# A nanobody against a nucleotidyltransferase-like protein

The nanobody covered a surface of the nucleotidyltransferase-like protein from Sulfurirhabdus autotrophica made of neighboring strands and the loops beside them. The strands presented both aliphatic and polar side chains, while the loops were largely polar. All structures and binding effects here are computed and would need confirming by experiment.

Target sequence: MRERIAQLAARMIAQDGMQDYSLAKRKAARQLGVNEIHSLPGNREIEQAIRAYQDMYQKNDHLIQLQLLRKAAYSYMRLLEKFNPYLVGPVLNGSASWNSDVNIQLATENVKEVELFLLARKIPYQSAIKRIKVGIEQHEIPVYKLLEDGVVIELAVVSPSFMHAMPKASAGGEALERAKVCQVALLIEQVE

Starting nanobody: QVQLVESVGGLVQPGDSLRLSCAASGPTVRIKVYAWFRQVPGKEREFVSHINKDGETNYADSVEGRFTISRDSAKRTVYLQMNTLAPEDTAAYYCAAGPIDTSDYEYVEWYASWGQGTLVTVSS

Modelled complex:
Amino acid sequence: MRERIAQLAARMIAQDGMQDYSLAKRKAARQLGVNEIHSLPGNREIEQAIRAYQDMYQKNDHLIQLQLLRKAAYSYMRLLEKFNPYLVGPVLNGSASWNSDVNIQLATENVKEVELFLLARKIPYQSAIKRIKVGIEQHEIPVYKLLEDGVVIELAVVSPSFMHAMPKASAGGEALERAKVCQVALLIEQVE
Amino acid sequence: QVQLVESVGGLVQPGDSLRLSCAASGPTVRIKVYAWFRQVPGKEREFVSHINKDGETNYADSVEGRFTISRDSAKRTVYLQMNTLAPEDTAAYYCAAGPIDTSDYEYVEWYASWGQGTLVTVSS
């Protein structure tokens, strides 16, 4: 049953554009008649199911879209290089779908300087606050959301010390990593 | 791709009411905001109204009190109820949707998807 929930949630994410893994899990479980929380798959199980779905039903379209998203990420990471950008999430790990956001973390103490940088270049943005968990603590971090050709670019501004603490807190800790601009360039080259 | 389809508009007399609907299809779970814009030929698109995912609404000064935006999440449909119509409301009306809940809701660049437009004519 966990595997069937993961497969249905993966379809909701990959085909239907759902971005919230927790919401996808709950909707998938409800559709399959499962109400017990311990039956829910973990985020890594969903990422694996997304890749399996993409390989089976969407292979060419998935590769094209992933490449476009990675190139958009690379472009913004080059622009924002002074803020020590890192690509994270589905665009990095290869599970991104048609409407996935590009998630970039900026490792800097100076949140105001990031905002001033966007203003000086007349880049439209929407400010928001994102809550993330590190261990047992929940943190609020500032986020700037951009819209580029229908793609949402999310810039999360974190302190360098907070950045180095995060690898254990996100997505089960084992497979989730972060990538610098040079690593993103290599990922783009590998899809040749 | 999110697709938006407006209802058929119409020809009405001053003081009449008209209700427009906009049906959304595709990956609609990503939609955070809906808006209505209108355009008179030869002019730029003008903001009319906006509704976000939390049900918060905003209106252009020219329509506030006369127009009401609403949504039905189950039907994936947005409505514009237009009351007390006047000749200056004559325009093509466009439904729009965007993936970011922005405070800059009156600017077209925040909307990734657009309907084809529907003509509303208020006779003089």

Residues are numbered sequentially along each chain, not by an antibody scheme, and every edit refers to the nanobody.

In the starting model, Arg30 of CDR1 hydrogen-bonded to the target's Gln19 and Asn99 backbone and formed a salt bridge with the target's Asp101. CDR3 lay over the strands. Its Pro99 and Ile100 met the target's Leu147 and Val152, with Ile100 also reaching Gln126 and Lys145. Its Thr102 and Ser103 hydrogen-bonded to Gln126, and its Trp110 rested on the target's Pro124, Tyr125 and Leu147. Each mutant was made from the running best and compared with it, beginning with this design.

Mutant 1. T102V and S103D, in CDR3, made the modelled interaction stronger. Val102 still packed against the target's Gln126 but lacked the threonine's hydrogen bond. Asp103 kept the backbone hydrogen bond to Gln126 and added side-chain bonding and packing, a natural role for a carboxylate facing an amide. The nanobody's Gln1 also came to rest on the target's Trp98. Neither edit could be credited alone, and the pair became the running best.

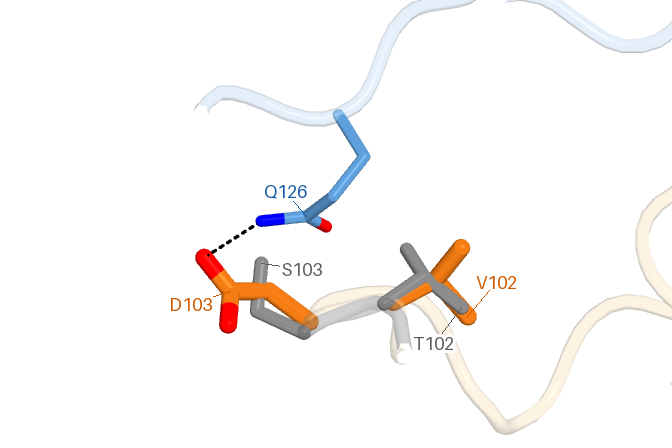
S103D and T102V beside the target's Gln126, with old side chains in gray, new ones in orange and target residues in blue. The close-ups each come from a single predicted structure, whose polar contacts are dashed; the discussion ignores those that don't recur across predictions.

Mutant 2. With P27V in CDR1, the nanobody was predicted to bind far worse. Pro27 had packed against the target's Trp98 and Asn99, and the mutant could not be placed reliably. Valine is similarly small and nonpolar, so the loss may have reflected proline's ring, which restrains the backbone and stacks well on aromatic side chains.

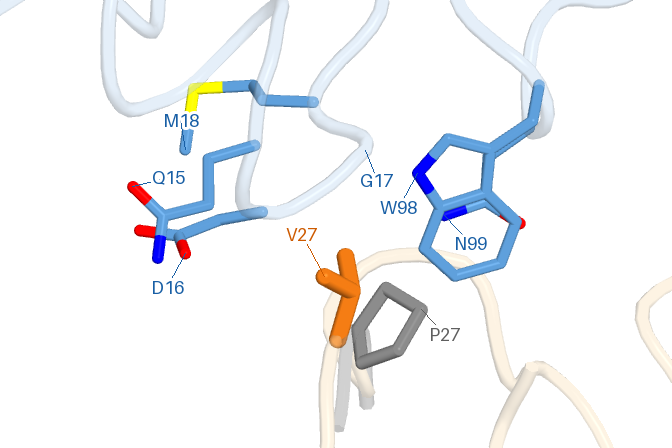
P27V laid onto the earlier design's pose, near the target's Gly17, Trp98 and Asn99.

Mutant 3. P27H in CDR1 and W110G in CDR3 gave a much poorer predicted binder, with no dependable binding position. Histidine replaced the proline lying against the target's Trp98 and Asn99, while glycine removed the whole indole that had covered the target's Pro124, Tyr125 and Leu147. Either loss of packing could have been responsible.

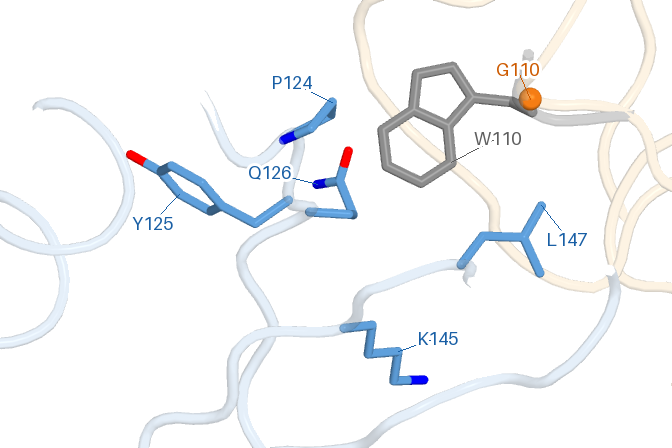
W110G laid onto the earlier design's pose, near the target's Pro124, Tyr125 and Leu147.

Mutant 4. R30D in CDR1, with P99Y and D104Q in CDR3, was computed to be strongly unfavorable, and the pose became uncertain. Aspartate put a negative charge where Arg30 had paired with the target's Asp101, inviting repulsion. Tyrosine brought a large ring to the spot where Pro99 had fitted against the target's Leu147 and Val152. Asp104 had only grazed the target's Gln126, making it the least obvious suspect.

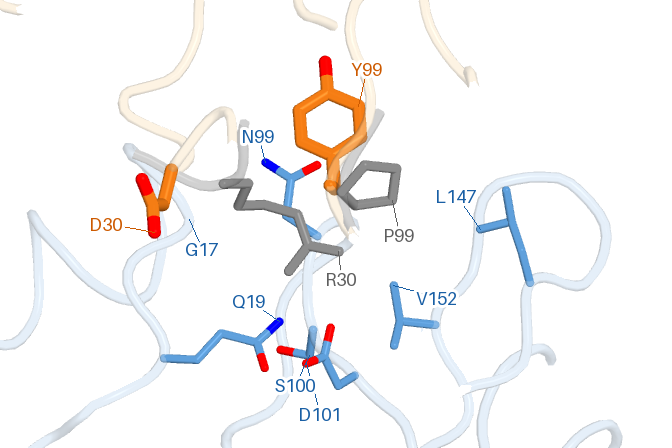
R30D and P99Y laid onto the earlier design's pose, near the target's Asn99, Asp101, Leu147 and Val152.

Mutant 5. After P27E in CDR1 and V102Q in CDR3, the modelled interaction was much weaker. No convincing arrangement of the complex emerged. Both edits swapped compact nonpolar residues for flexible polar ones, at position 27 against the target's Trp98 and Asn99, and at 102 against its Gln126. The earlier result with valine suggested that losing Pro27 might have been enough.

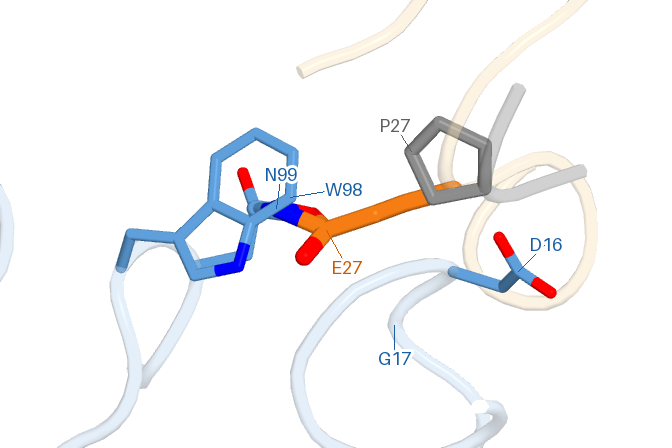
P27E beside the target's Asp16, Gly17, Trp98 and Asn99.

Mutant 6. The CDR3 mutant carrying D101S and D104L was predicted to bind much worse, and its placement was unreliable. Both nanobody aspartates had merely brushed the target's Gln126, so the contacts did not explain the result. An effect on the loop's shape or charge was possible.

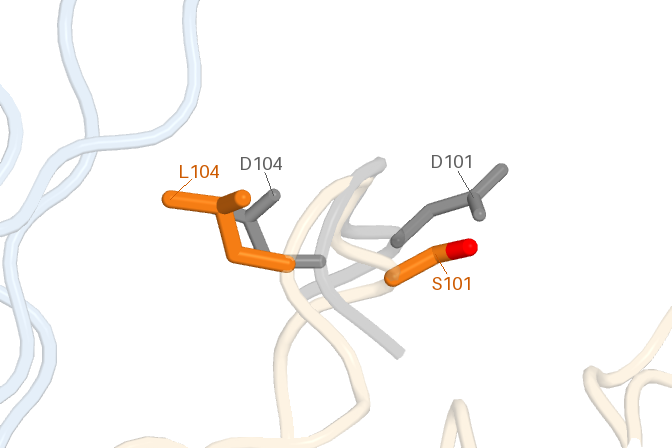
D101S and D104L, with no target residue close enough to be drawn.

Mutant 7. V29S in CDR1 left predicted binding about the same. Val29 had packed on the target's Met18, whereas the smaller, polar serine only skimmed Gly17. The contact between the nanobody's Gln1 and the target's Trp98 also disappeared. Neither lost contact seemed essential, and the running best kept Val29.

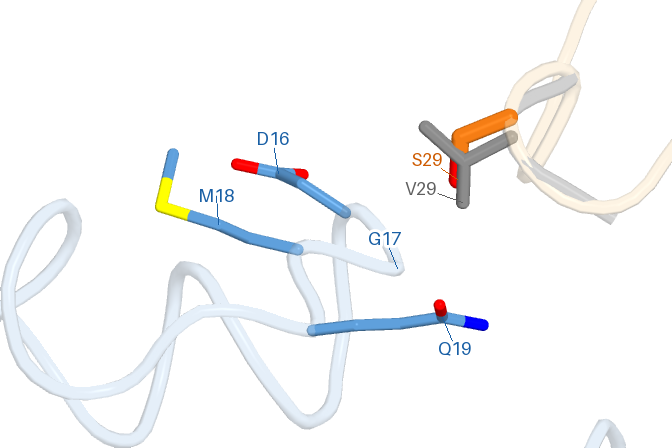
V29S near the target's Asp16, Gly17, Met18 and Gln19.

Mutant 8. Combining V29M and R30I in CDR1 produced a far poorer predicted binder, whose position on the target was unresolved. Methionine lengthened the side chain facing the target's Met18. Isoleucine could supply neither Arg30's salt bridge to the target's Asp101 nor its side-chain hydrogen bonding near Asn99, which was the likelier cause, although it was not isolated.

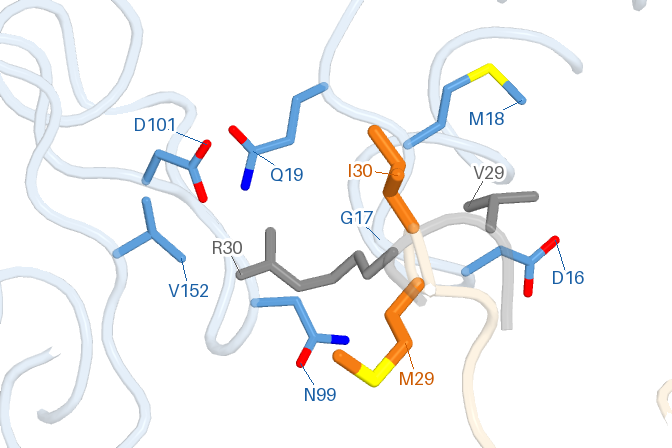
R30I and V29M laid onto the earlier design's pose, near the target's Met18, Gln19, Asn99 and Asp101.

Mutant 9. P99V in CDR3 was computed to be unfavorable. Proline had sat snugly on the target's Leu147 and Val152, but valine made only glancing contact with them. Nonpolar character was apparently not enough without the ring's shape or backbone restraint.

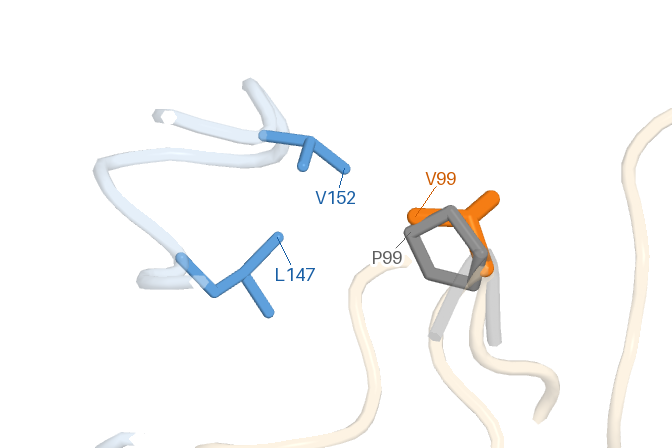
P99V beside the target's Leu147 and Val152.

Mutant 10. R30L in CDR1, together with I100T and D101L in CDR3, greatly weakened the modelled interaction. The mutant had no well-defined pose. Leucine at 30 removed the positive partner of the target's Asp101, and threonine put a smaller, polar group where Ile100 had packed on the target's Gln126, Lys145 and Val152. The nanobody's own Asp101 had scarcely reached Gln126. The three effects could not be separated.

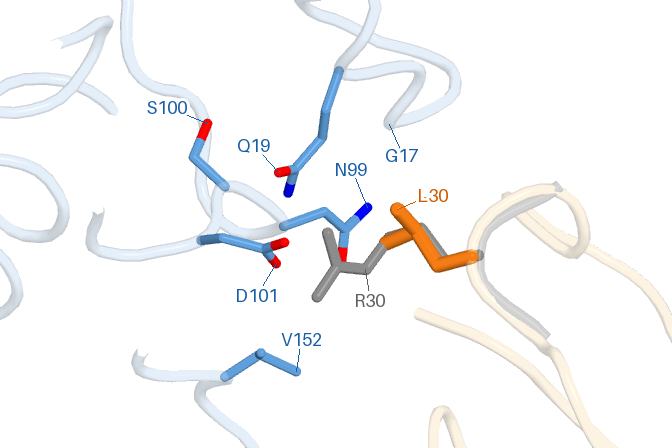
R30L laid onto the earlier design's pose, near the target's Gln19, Asn99 and Asp101.

Mutant 11. With R30K in CDR1 and I100V in CDR3, the design was predicted to bind far worse. Yet Lys30 kept the salt bridge to the target's Asp101 and the packing and backbone hydrogen bond at Asn99, while Val100 still met the target's Gln126, Lys145 and Val152. The contacts therefore offered no explanation. Arginine's broad guanidinium group or isoleucine's extra carbon may have provided a better fit.

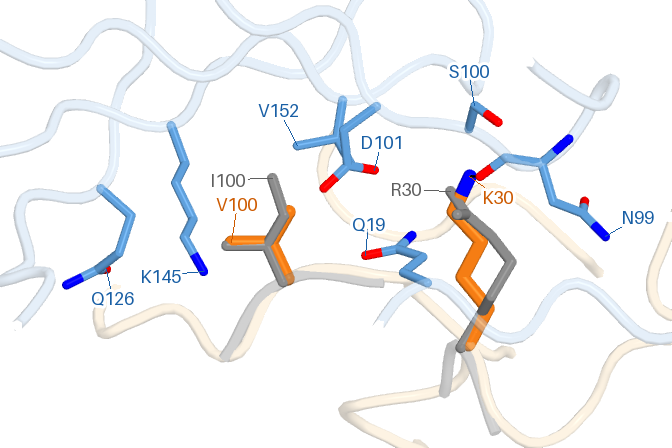
R30K and I100V among the target's Asn99, Asp101, Gln126, Lys145 and Val152.

Mutant 12. I100V, D101Y and D103E, all in CDR3, were computed to be highly unfavorable together, leaving the binding mode in doubt. Valine shortened the side chain over the target's Gln126, Lys145 and Val152, and tyrosine added bulk at a position with little target contact. Glutamate kept Asp103's charge, but its length may have spoiled the hydrogen bonding to Gln126. The recurrence of I100V raised suspicion without establishing its role.

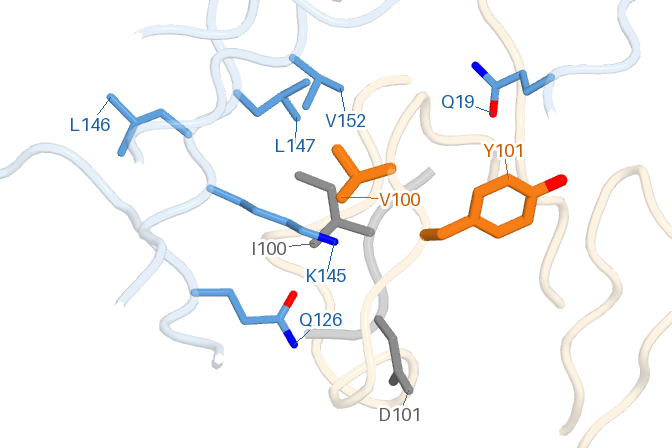
I100V and D101Y near the target's Gln19, Gln126, Lys145, Leu147 and Val152.

Mutant 13. P27L in CDR1, plus P99V and E109V in CDR3, made a much poorer predicted binder. No trustworthy complex was obtained. The edits removed the proline against the target's Trp98 and Asn99 and the one against its Leu147 and Val152. Each proline had already been costly to replace alone, so little could be learned about Glu109, which had lightly touched Leu147.

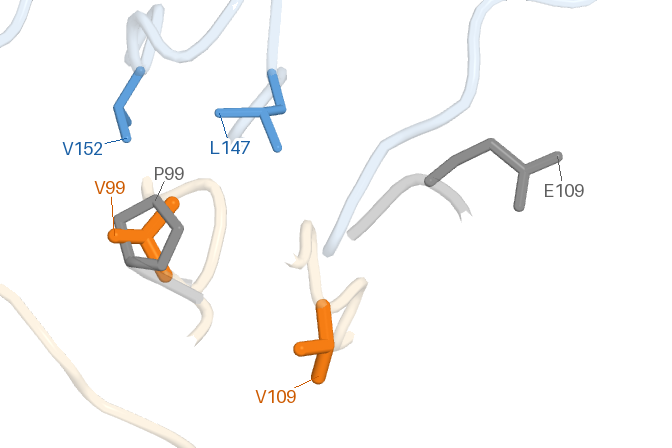
P99V and E109V laid onto the earlier design's pose, near the target's Leu147 and Val152.

Mutant 14. The CDR3 edit E109Q gave a better predicted binder. Glutamine kept the glutamate's faint contact with the target's Leu147 and also brushed Pro124. So small a change in contacts explained little, but a neutral amide may have been easier than a charge to accommodate beside these nonpolar residues. This mutant became the running best.

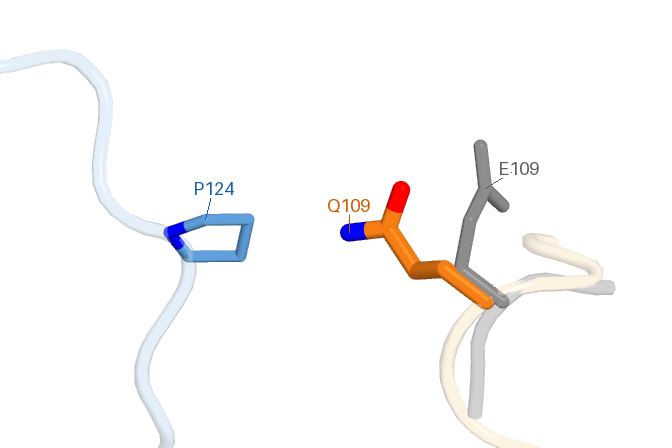
E109Q beside the target's Pro124.

Mutant 15. With P99L in CDR3, the modelled interaction got weaker. Leucine packed on the target's Val152 but lost proline's contact with Leu147. As with valine, an aliphatic side chain seemed unable to reproduce the fit or loop conformation that proline provided.

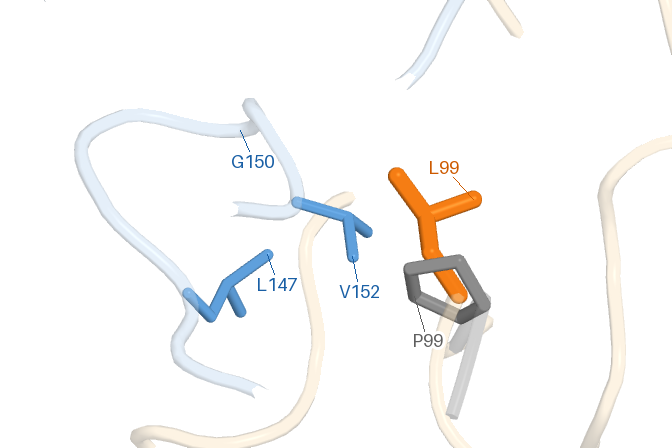
P99L near the target's Leu147, Gly150 and Val152.

Mutant 16. V33M in CDR1, with D104Q and A112V in CDR3, was predicted to bind better. Ala112 had hardly reached the target's Gly150, whereas the larger valine packed on both Gly150 and Leu147. Position 33 made no steady target contact before or after, and Gln104 lost the aspartate's faint touch on the target's Gln126. Elsewhere, the nanobody's Pro99 stopped packing on Leu147, and its Asp103 on Gln126. The added nonpolar contact at 112 was a plausible, though unisolated, source of the gain. All three edits entered the running best.

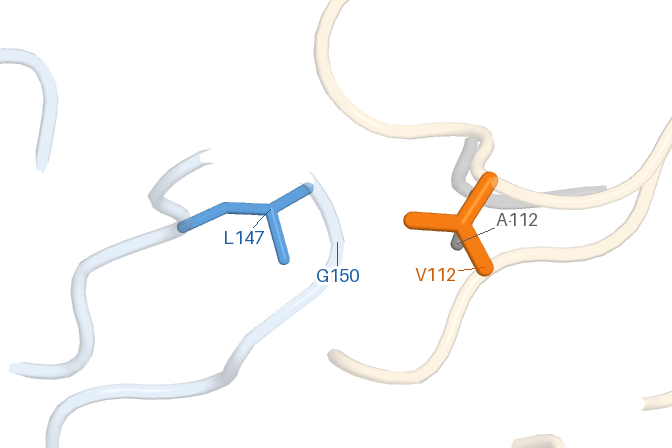
A112V beside the target's Leu147 and Gly150.

Mutant 17. I100G and W110F in CDR3 were computed to be very unfavorable, and the nanobody could not be positioned with confidence. Glycine removed the side chain that had packed on the target's Gln126, Lys145 and Val152, and probably loosened the loop. Phenylalanine offered a smaller aromatic face to the target's Pro124, Tyr125 and Leu147. Whether it would have been tolerated alone remained unknown.

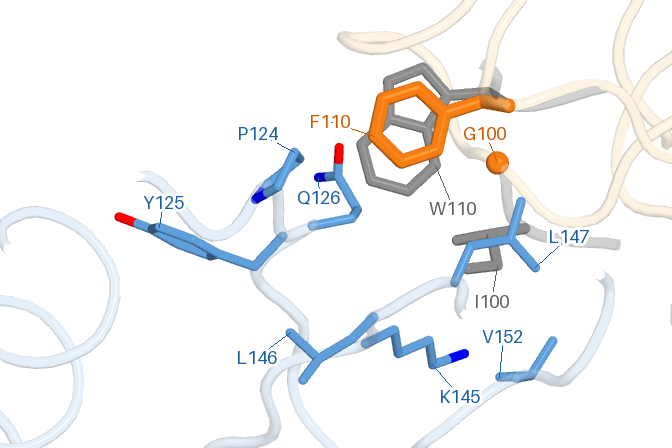
W110F and I100G laid onto the earlier design's pose, near the target's Pro124, Tyr125, Gln126, Lys145, Leu147 and Val152.

The best design overall was mutant 16, which carried V33M, T102V, S103D, D104Q, E109Q and A112V. It was predicted to bind far better than the starting nanobody, with a confidently modelled interface.

Final nanobody: QVQLVESVGGLVQPGDSLRLSCAASGPTVRIKMYAWFRQVPGKEREFVSHINKDGETNYADSVEGRFTISRDSAKRTVYLQMNTLAPEDTAAYYCAAGPIDVDQYEYVQWYVSWGQGTLVTVSS

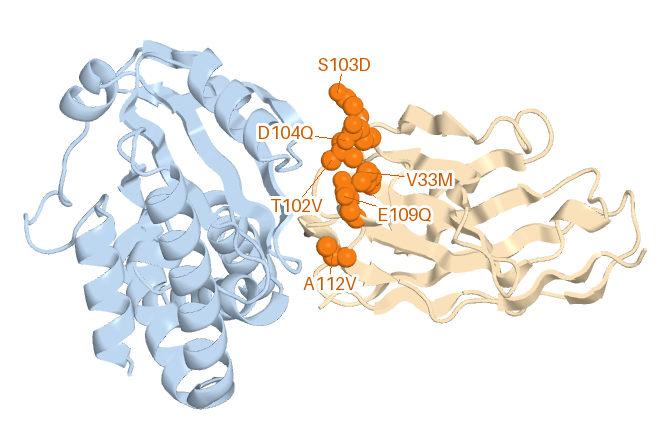
The whole final complex, with the target in pale blue, the nanobody in pale orange and side chains that differ from the start as orange spheres.

In CDR1, the predictions favored Pro27 against the target's Asn99 loop, and Arg30 reaching the target's Gln19, Asn99 and Asp101. In CDR3, they favored close nonpolar packing: Pro99 on the target's Val152, Ile100 across Gln126, Lys145 and Val152, and the broad ring of Trp110 over Pro124, Tyr125 and Leu147. Around this core, they favored the nanobody's Val102 and hydrogen-bonding Asp103 at the target's Gln126, neutral Gln109 beside Pro124, and Val112 against Leu147 and Gly150. Of these outer positions, only 109 was tested alone.

The predictions argued most directly against replacing the nanobody's Pro27 or Pro99. Every mutant that altered its Arg30, Ile100, Asp101 or Trp110 was also a far poorer predicted binder, although each carried other edits. Position 29 tolerated serine, but where the nanobody fitted closely, the predictions favored keeping the exact side chain over one of merely similar chemistry.